# A nanobody against a carrot Bet v I family protein

The nanobody in this walk-through covers a patch of loops and an adjoining helix on a Bet v I/Major latex protein domain-containing protein from carrot (Daucus carota subsp. sativus). The patch offers exposed backbone for hydrogen bonding alongside nonpolar surface for packing.

Target sequence: MAGSVSCELVINAPASSVWDLIKGLKLAAAIEESFTHLIEKIDAVGDGSVGTELNIKFKPGTVPFSYYKERFTKVDNESMVKENEVFEGGYCDLGFSKYFVRFEIVKKDENSCIAKATTEYELKADADPNLASLVSVDQMMGVLNLAANKVVNGSK

Starting nanobody: QVQLVETGGGLVQAGGSLRLSCATSGFDLSTAQNGWYRQAPGKERELVASILGKDLIKYADSVKGRFTISRDNAKNTISLEMNSLKPDDTAVYYCNIARPNFYLGANWGQGTQVTVSS

Co-folded model of the target and the binder:
Amino acid sequence: MAGSVSCELVINAPASSVWDLIKGLKLAAAIEESFTHLIEKIDAVGDGSVGTELNIKFKPGTVPFSYYKERFTKVDNESMVKENEVFEGGYCDLGFSKYFVRFEIVKKDENSCIAKATTEYELKADADPNLASLVSVDQMMGVLNLAANKVVNGSK
Amino acid sequence: QVQLVETGGGLVQAGGSLRLSCATSGFDLSTAQNGWYRQAPGKERELVASILGKDLIKYADSVKGRFTISRDNAKNTISLEMNSLKPDDTAVYYCNIARPNFYLGANWGQGTQVTVSS
């Protein structure tokens, strides 16, 4: 079984400012600092370009796994598209054969943009189909709101 | 509003059995991860057992083969059957509900004490 979920947020900041936060390692740092009730630690290997890996460790009782690792598979500055894929732990251990996230920043005008997030997933043929309920927009919307707050409120 | 109340703790001799129950309200158990954690004095809270969906069940290595988690969606209860108890199983046991991909944190009960004497 395969599926996708998407969400978007209008951000009152230039597209380039939002992209600068999302494209590399600044987003991971913001997530680690802001979501301390969920995130135990995020460790990075790489400089934020394609091939960068994040090891994301979770606090107990928050999600049905203790960690997962993801790899940046696309960072396209011209189109402002970033993709990453879970390759170890987490969703992989539960029976997902694919779990990847795409962020896209679309310029709306000089001082605003639309930030889009999409999760695409596939379940193994013998996986419990109820695992699809783990894939929701809540986490992505939280990340988009965090990015908006960092760019808009941090620039006062 | 989610409410969680653990019962069934107590004092038991090593090798004995206990059954813990978690009464829940305000939530549909079939849409969330349901679990039992424990915390011994001076130690961090650790996963004991969890259940997600129909068949996705996980146990800590230290309890495999001795403990069984179950869920009754009609009665809104999560249970932990504990057999062959050891003194090292002494802890406060907490039930927990976590929604998948939900970053708002965990929902915990107040806990129930299990004490296993030698």

Residues are numbered sequentially along each chain, not by an antibody scheme. At the start, the target loop carrying Gly61, Thr62 and Pro64 rests against the binder's framework and its three variable loops, the CDRs. CDR2 also reaches target Asp128 and Leu134, while CDR3 meets the helix at target Gly142.

All structures here are computed, so every effect on binding is a prediction rather than a measurement. Each round mutates the parent, the best design so far, and is judged against it.

## CDR3 and its neighbouring loops

Round 1 makes N101Y in CDR3, where Asn101 only grazes target Asp138. The mutation is expected to reduce affinity and is dropped. The complex has no reliable pose, so contacts cannot explain the result.

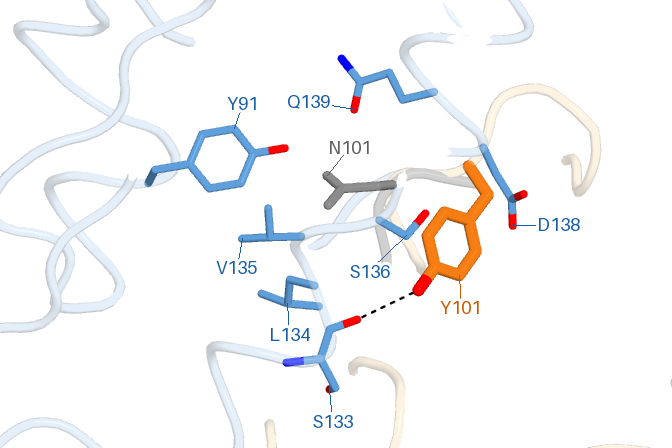
N101Y, with the old side chain gray, the new one orange, and target residues including Tyr91, Ser136 and Asp138 blue. The close-ups each come from a single predicted structure, whose polar contacts are dashed; the description keeps to bonds found in a majority of the models.

Round 2 tries K54Y in CDR2, replacing a lysine whose backbone hydrogen-bonds to target Asp128. The modelled interaction gets weaker, and Lys54 stays. The binder's placement becomes uncertain. A positive side chain may suit the nearby aspartate better than an aromatic ring does.

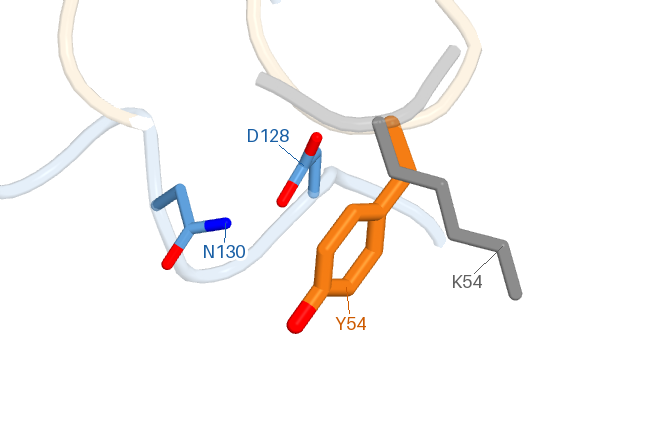
K54Y beside target Asp128 and Asn130.

Round 3 combines F102T, Y103V and A106I in CDR3. Phe102 brushes target Asp138, while Tyr103 and Ala106 lie against target Gly142 and Gly61, respectively. The set is expected to hurt, so the parent stands. No dependable pose emerges, and the three effects cannot be separated.

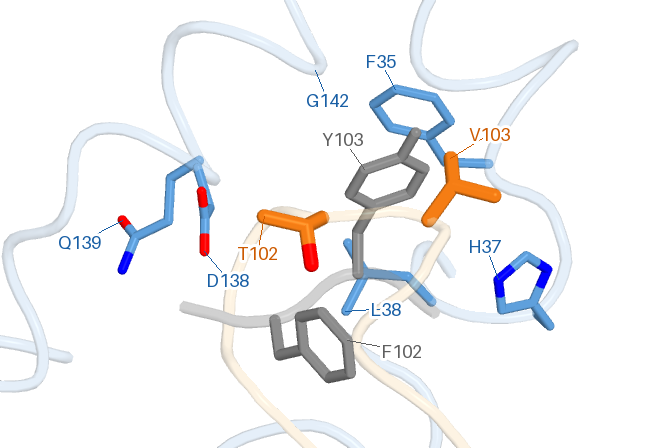
Y103V and F102T near target Phe35, His37, Asp138 and Gly142.

In round 4, Y103N alone replaces the ring resting on target Gly142. This is expected to enhance affinity, and the variant becomes the parent. Asn103 has no stable partner, but binder Pro100 now packs against target Pro64. The benefit may be indirect, with CDR3 settling differently around the smaller residue.

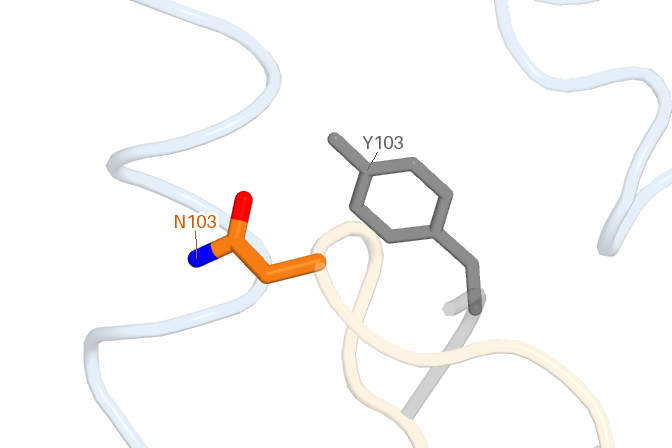
Y103N, with the old binder laid onto the new pose and no target residue close enough to draw.

Round 5 brings together T31R in CDR1 with P100I and N103Y in CDR3. Thr31 touches target Ser133 and bonds to it through its own backbone, Pro100 lies on target Val63 and Pro64, and Asn103 has no lasting contact. The modelled interaction gets much stronger, and all three mutations are carried forward.

The pose shifts. Ile100 nestles among target Pro64, Tyr91, Leu94, Phe96, Leu134 and Val135, with its backbone hydrogen-bonded to Tyr91. Arg31 bonds to the backbone of target Ser133, and binder Asn101 gains bonds to target Tyr91, Tyr99 and the Ser136 backbone. In exchange, binder Leu52 leaves target Leu94 and Leu131, and binder Arg99 loses a backbone bond to target Thr62.

Isoleucine plausibly suits this hydrophobic pocket, and unlike proline it has a backbone NH available for bonding. Still, this round cannot assign the gain to any single mutation.

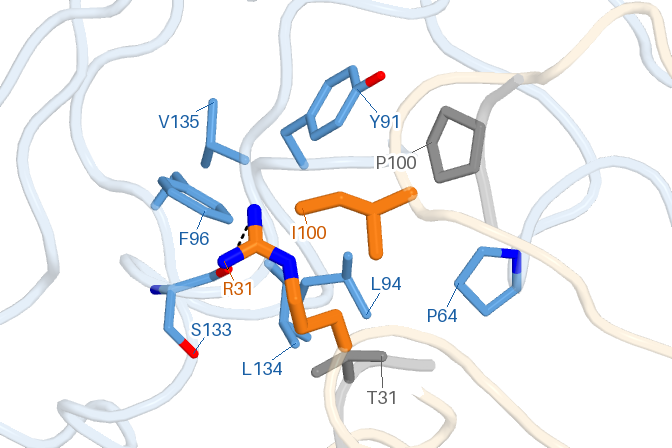
P100I and T31R with target Pro64, Tyr91, Leu94, Phe96, Ser133, Leu134 and Val135.

## CDR3 between the Tyr91 pocket and the Phe35 loop of the target

Round 6 applies R31T, I100P and L104D. In the parent, Arg31 bonds to target Ser133 and Ile100 fills the pocket, while Leu104 lies against target Phe35 and Gly142, its backbone bonded to target His37. Together they are expected to reduce affinity sharply, and none is kept.

All three new residues make only glancing contact. Binder Arg99 loses its salt bridge to target Asp138, and binder Asn101 loses its bonds to both target tyrosines. Reduced hydrophobic packing is a likely contributor.

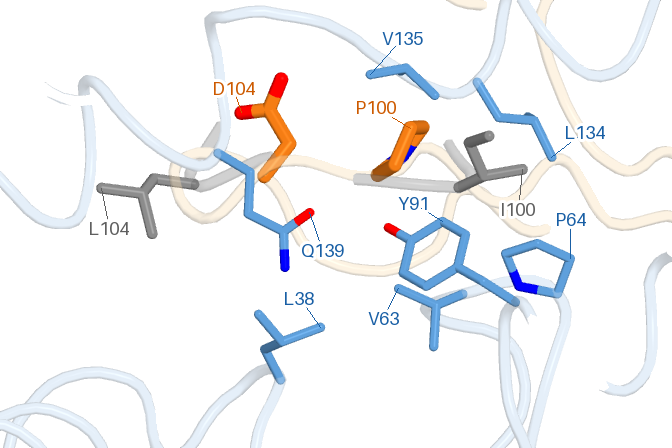
I100P and L104D near target Leu38, Val63, Tyr91 and Leu134.

Round 7 tests L56Y, Y103F and N107S. Leu56 in CDR2 skims target Asp128, Tyr103 skims target Leu38 and Asp138, and Asn107 bonds to the backbone of target Gly61. The modelled interaction gets far weaker, leaving the parent in place.

Tyr56 stays peripheral and Ser107 finds no stable partner. Phe103 gains packing against target Phe35, Gln139, Gly142 and Val143, but binder Asn101 rearranges and loses target Tyr91. The added packing may not repay the disturbed hydrogen bonds, though no mutation is isolated.

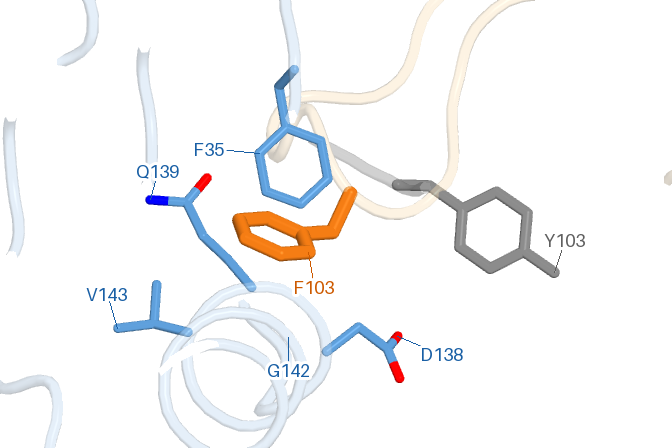
Y103F with target Phe35, Asp138, Gln139, Gly142 and Val143.

Round 8 makes just L104Y, at the leucine contacting target Phe35, His37 and Gly142. It is expected to hurt badly and is discarded. Tyr104 merely brushes His37, while binder Ile100 loses its bond to target Tyr91 and its contact with target Leu94. The larger ring probably cannot sit where leucine does, and the disturbance seems to spread along the loop.

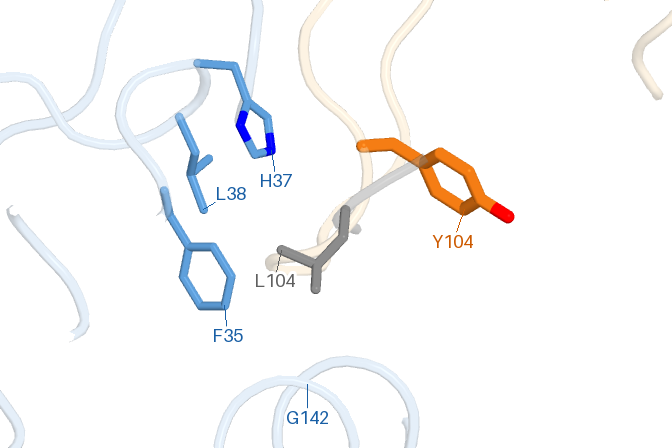
L104Y beside target Phe35, His37, Leu38 and Gly142.

Round 9 introduces R99I at the arginine that forms a salt bridge with target Asp138. Affinity is expected to fall steeply, so Arg99 remains. In a shifted pose, Ile99 makes a backbone-to-backbone bond with target Thr62, and binder Ile100 trades some pocket contacts for target Phe65 and Gln139. The charge pair may help hold CDR3 in register.

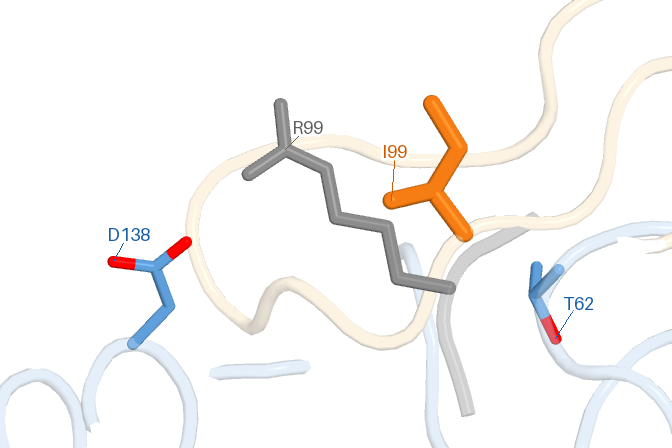
R99I with target Thr62 and Asp138.

Round 10 combines S30G, I100P and L104G. Ser30 in CDR1 grazes target Leu134, Ile100 occupies the pocket, and Leu104 rests on target Phe35 and Gly142. The modelled interaction weakens greatly, and the parent is retained.

The binder moves, with Pro100 against target Leu38 and Val63, Gly30 just reaching target Ser133, and Gly104 lacking a steady partner. Losing two hydrophobic anchors is a reasonable explanation, although the glycines could also loosen their loops.

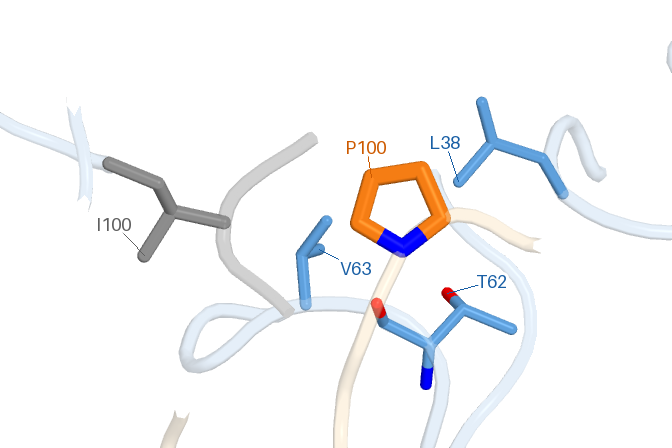
I100P near target Leu38, Thr62 and Val63, with the old binder laid onto the new pose.

Round 11 makes I100P, F102W and L104E. Between pocket-bound Ile100 and Leu104 on target Phe35, the parent's Phe102 packs against target Phe35, Leu38, Phe58, Thr62 and Gln139, and its backbone bonds to Gln139. The combination is expected to reduce affinity greatly and is set aside.

The pose changes, leaving Pro100 and Glu104 with only faint contacts. Trp102 still reaches target Leu38, Phe58 and Gln139. The result resembles rounds 6 and 10, which also alter positions 100 and 104, so it says little about tryptophan itself.

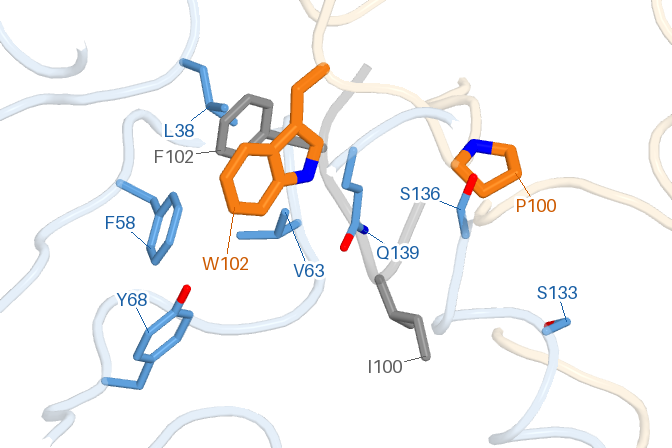
F102W and I100P near target Leu38, Phe58, Ser136 and Gln139.

## Around the target's Gly61 loop and Leu134

Round 12 tries N107D, at the asparagine bonded to the backbone of target Gly61. The mutation is expected to hurt, and Asn107 is kept. Asp107 holds no steady contact, and the salt bridge from binder Arg99 also disappears. Asparagine's amide can donate a hydrogen bond to a backbone carbonyl whereas aspartate's carboxylate cannot, which may explain the loss.

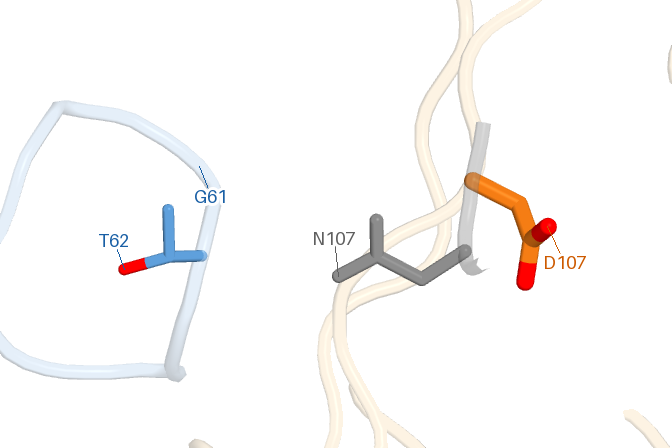
N107D beside target Gly61 and Thr62.

Round 13 spans the three CDRs with R31H, K54A and N96T. Arg31 bonds to the backbone of target Ser133, Lys54 brushes target Asn130, and Asn96 both touches target Gly61 and bonds to its backbone. The modelled interaction gets much weaker, so nothing carries forward. The binder cannot be placed reliably, which leaves the cause unresolved.

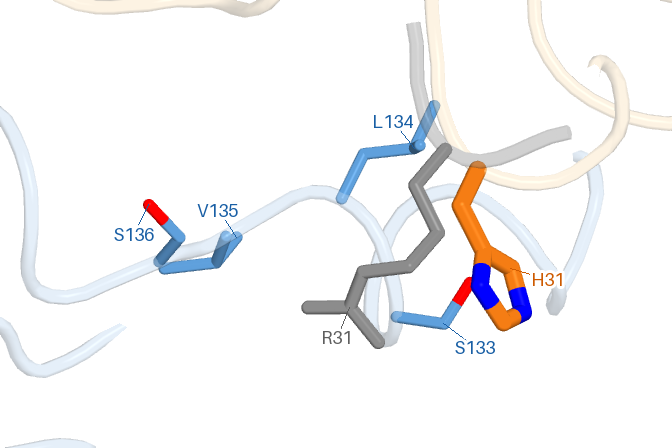
R31H with target Ser133, Leu134, Val135 and Ser136.

In round 14, L52V shortens the CDR2 side chain lying against target Leu134. This is expected to reduce affinity markedly, and the parent stands. There is no trustworthy pose to inspect, but valine, which branches closer to the backbone, may fail to reach that nonpolar surface.

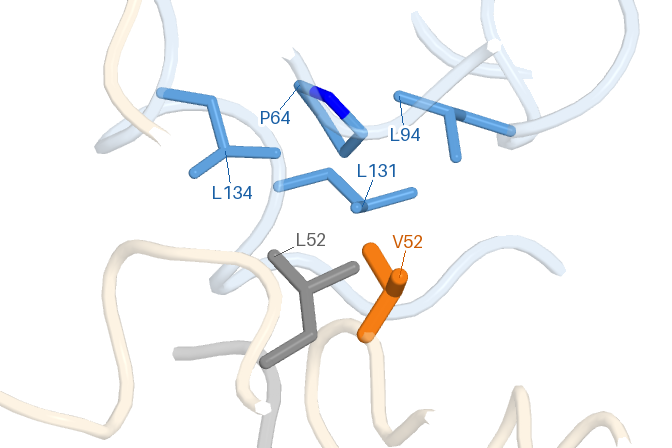
L52V near target Pro64, Leu94, Leu131 and Leu134.

## The CDR3 tip and the CDR2 flank

Round 15 makes F102D, replacing the ring set among target Phe35, Leu38, Phe58, Thr62 and Gln139. The change is expected to hurt severely and is dropped. Asp102 loses that packing and lies close to target Asp138. Repulsion between like charges probably adds to the cost of vacating a hydrophobic site.

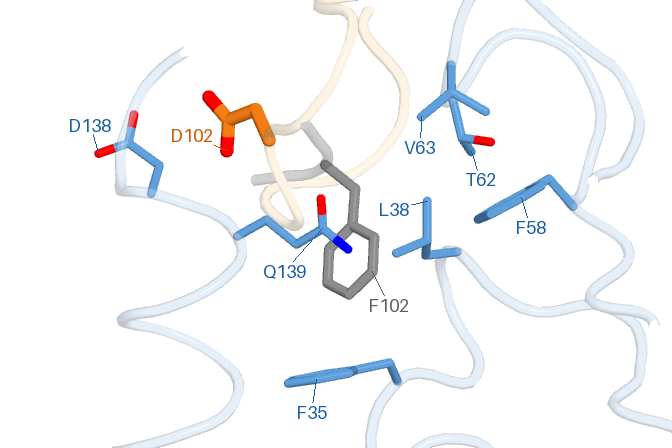
F102D with target Phe35, Leu38, Phe58, Asp138 and Gln139.

Round 16 tests F102Y, adding a hydroxyl to the same ring in the same cluster. The modelled interaction gets far weaker, so Phe102 stays. Tyr102 retains most of the packing but loses target Thr62 and the backbone bonding to target Gln139, and binder Arg99 loses its salt bridge. The site may have neither room nor a good partner for the hydroxyl.

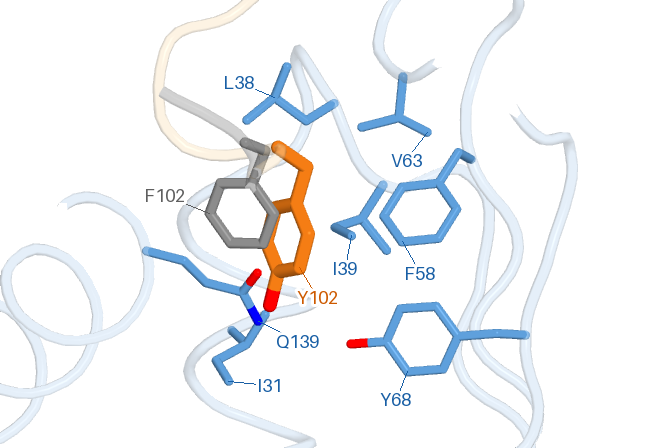
F102Y among target Ile31, Leu38, Ile39, Phe58, Tyr68 and Gln139.

Round 17 introduces L52Y at the leucine touching target Leu134. It is expected to reduce affinity substantially and is not adopted. The pose is too uncertain to read contacts from. Since smaller valine and larger tyrosine both fare poorly, the position seems to favor leucine's particular size and shape.

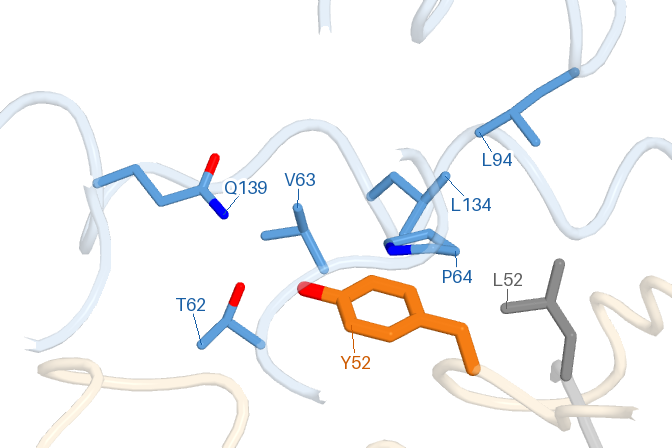
L52Y near target Pro64, Leu94 and Leu134.

Round 18 makes L56R in CDR2, where Leu56 only skims target Asp128. The mutation is expected to help, and this variant becomes the parent. Arg56 forms a hydrogen bond to the backbone of target Leu94. Although the nearby aspartate might suggest a salt bridge, the likely gain is a long side chain reaching a backbone acceptor.

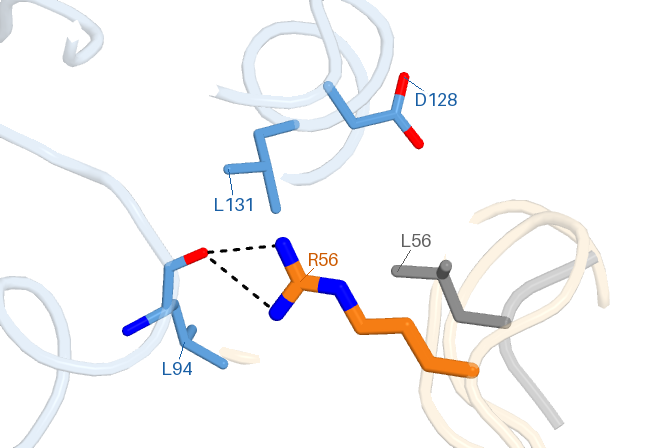
L56R with target Leu94, Asp128 and Leu131.

## The whole interface

The best design overall comes from round 18 and is expected to bind far more strongly than the starting nanobody, with a confidently modelled interface. It carries T31R, L56R and P100I, while position 103 has returned to its original tyrosine.

Final nanobody: QVQLVETGGGLVQAGGSLRLSCATSGFDLSRAQNGWYRQAPGKERELVASILGKDRIKYADSVKGRFTISRDNAKNTISLEMNSLKPDDTAVYYCNIARINFYLGANWGQGTQVTVSS

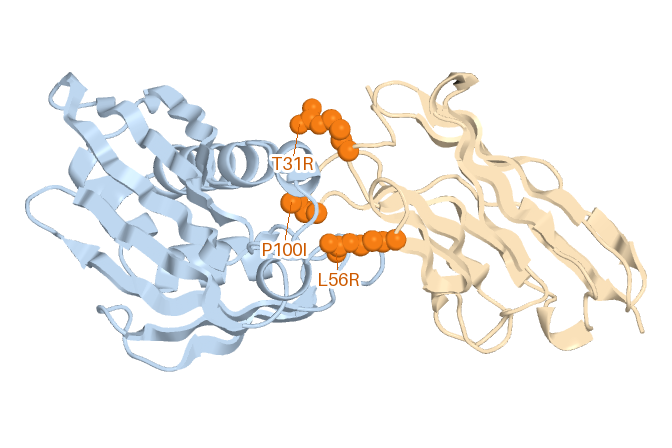
The final complex, with the target pale blue, the binder pale orange, and side chains that differ from the start as orange spheres.

The predictions favor a binder whose CDR3 presents three well-fitted hydrophobic side chains: isoleucine at 100 for the pocket around target Tyr91, phenylalanine at 102 for target Leu38 and Phe58, and leucine at 104 for target Phe35 and Gly142. Polar residues appear to position them, with binder Arg99 pairing with target Asp138 and binder Asn101 bonding to target Tyr91, Tyr99 and Ser136.

Around this core, the models favor binder Leu52 against target Leu134, along with side chains that hydrogen-bond to exposed target backbone. These include the binder's arginines at 31 and 56, and its Tyr37 and Asn96 at target Gly61. Asparagine is also preferred to aspartate at binder position 107.

The predictions argue against aspartate or tyrosine at binder position 102, tyrosine at 104, valine or tyrosine at 52, and isoleucine in place of Arg99. Tyrosine at 54 or 101 is disfavored in the starting design. Proline at 100 together with an acidic residue or glycine at 104 also fares poorly, though these appear only in combinations. New packing at one position is seldom expected to help when it displaces the contacts that hold CDR3 in place.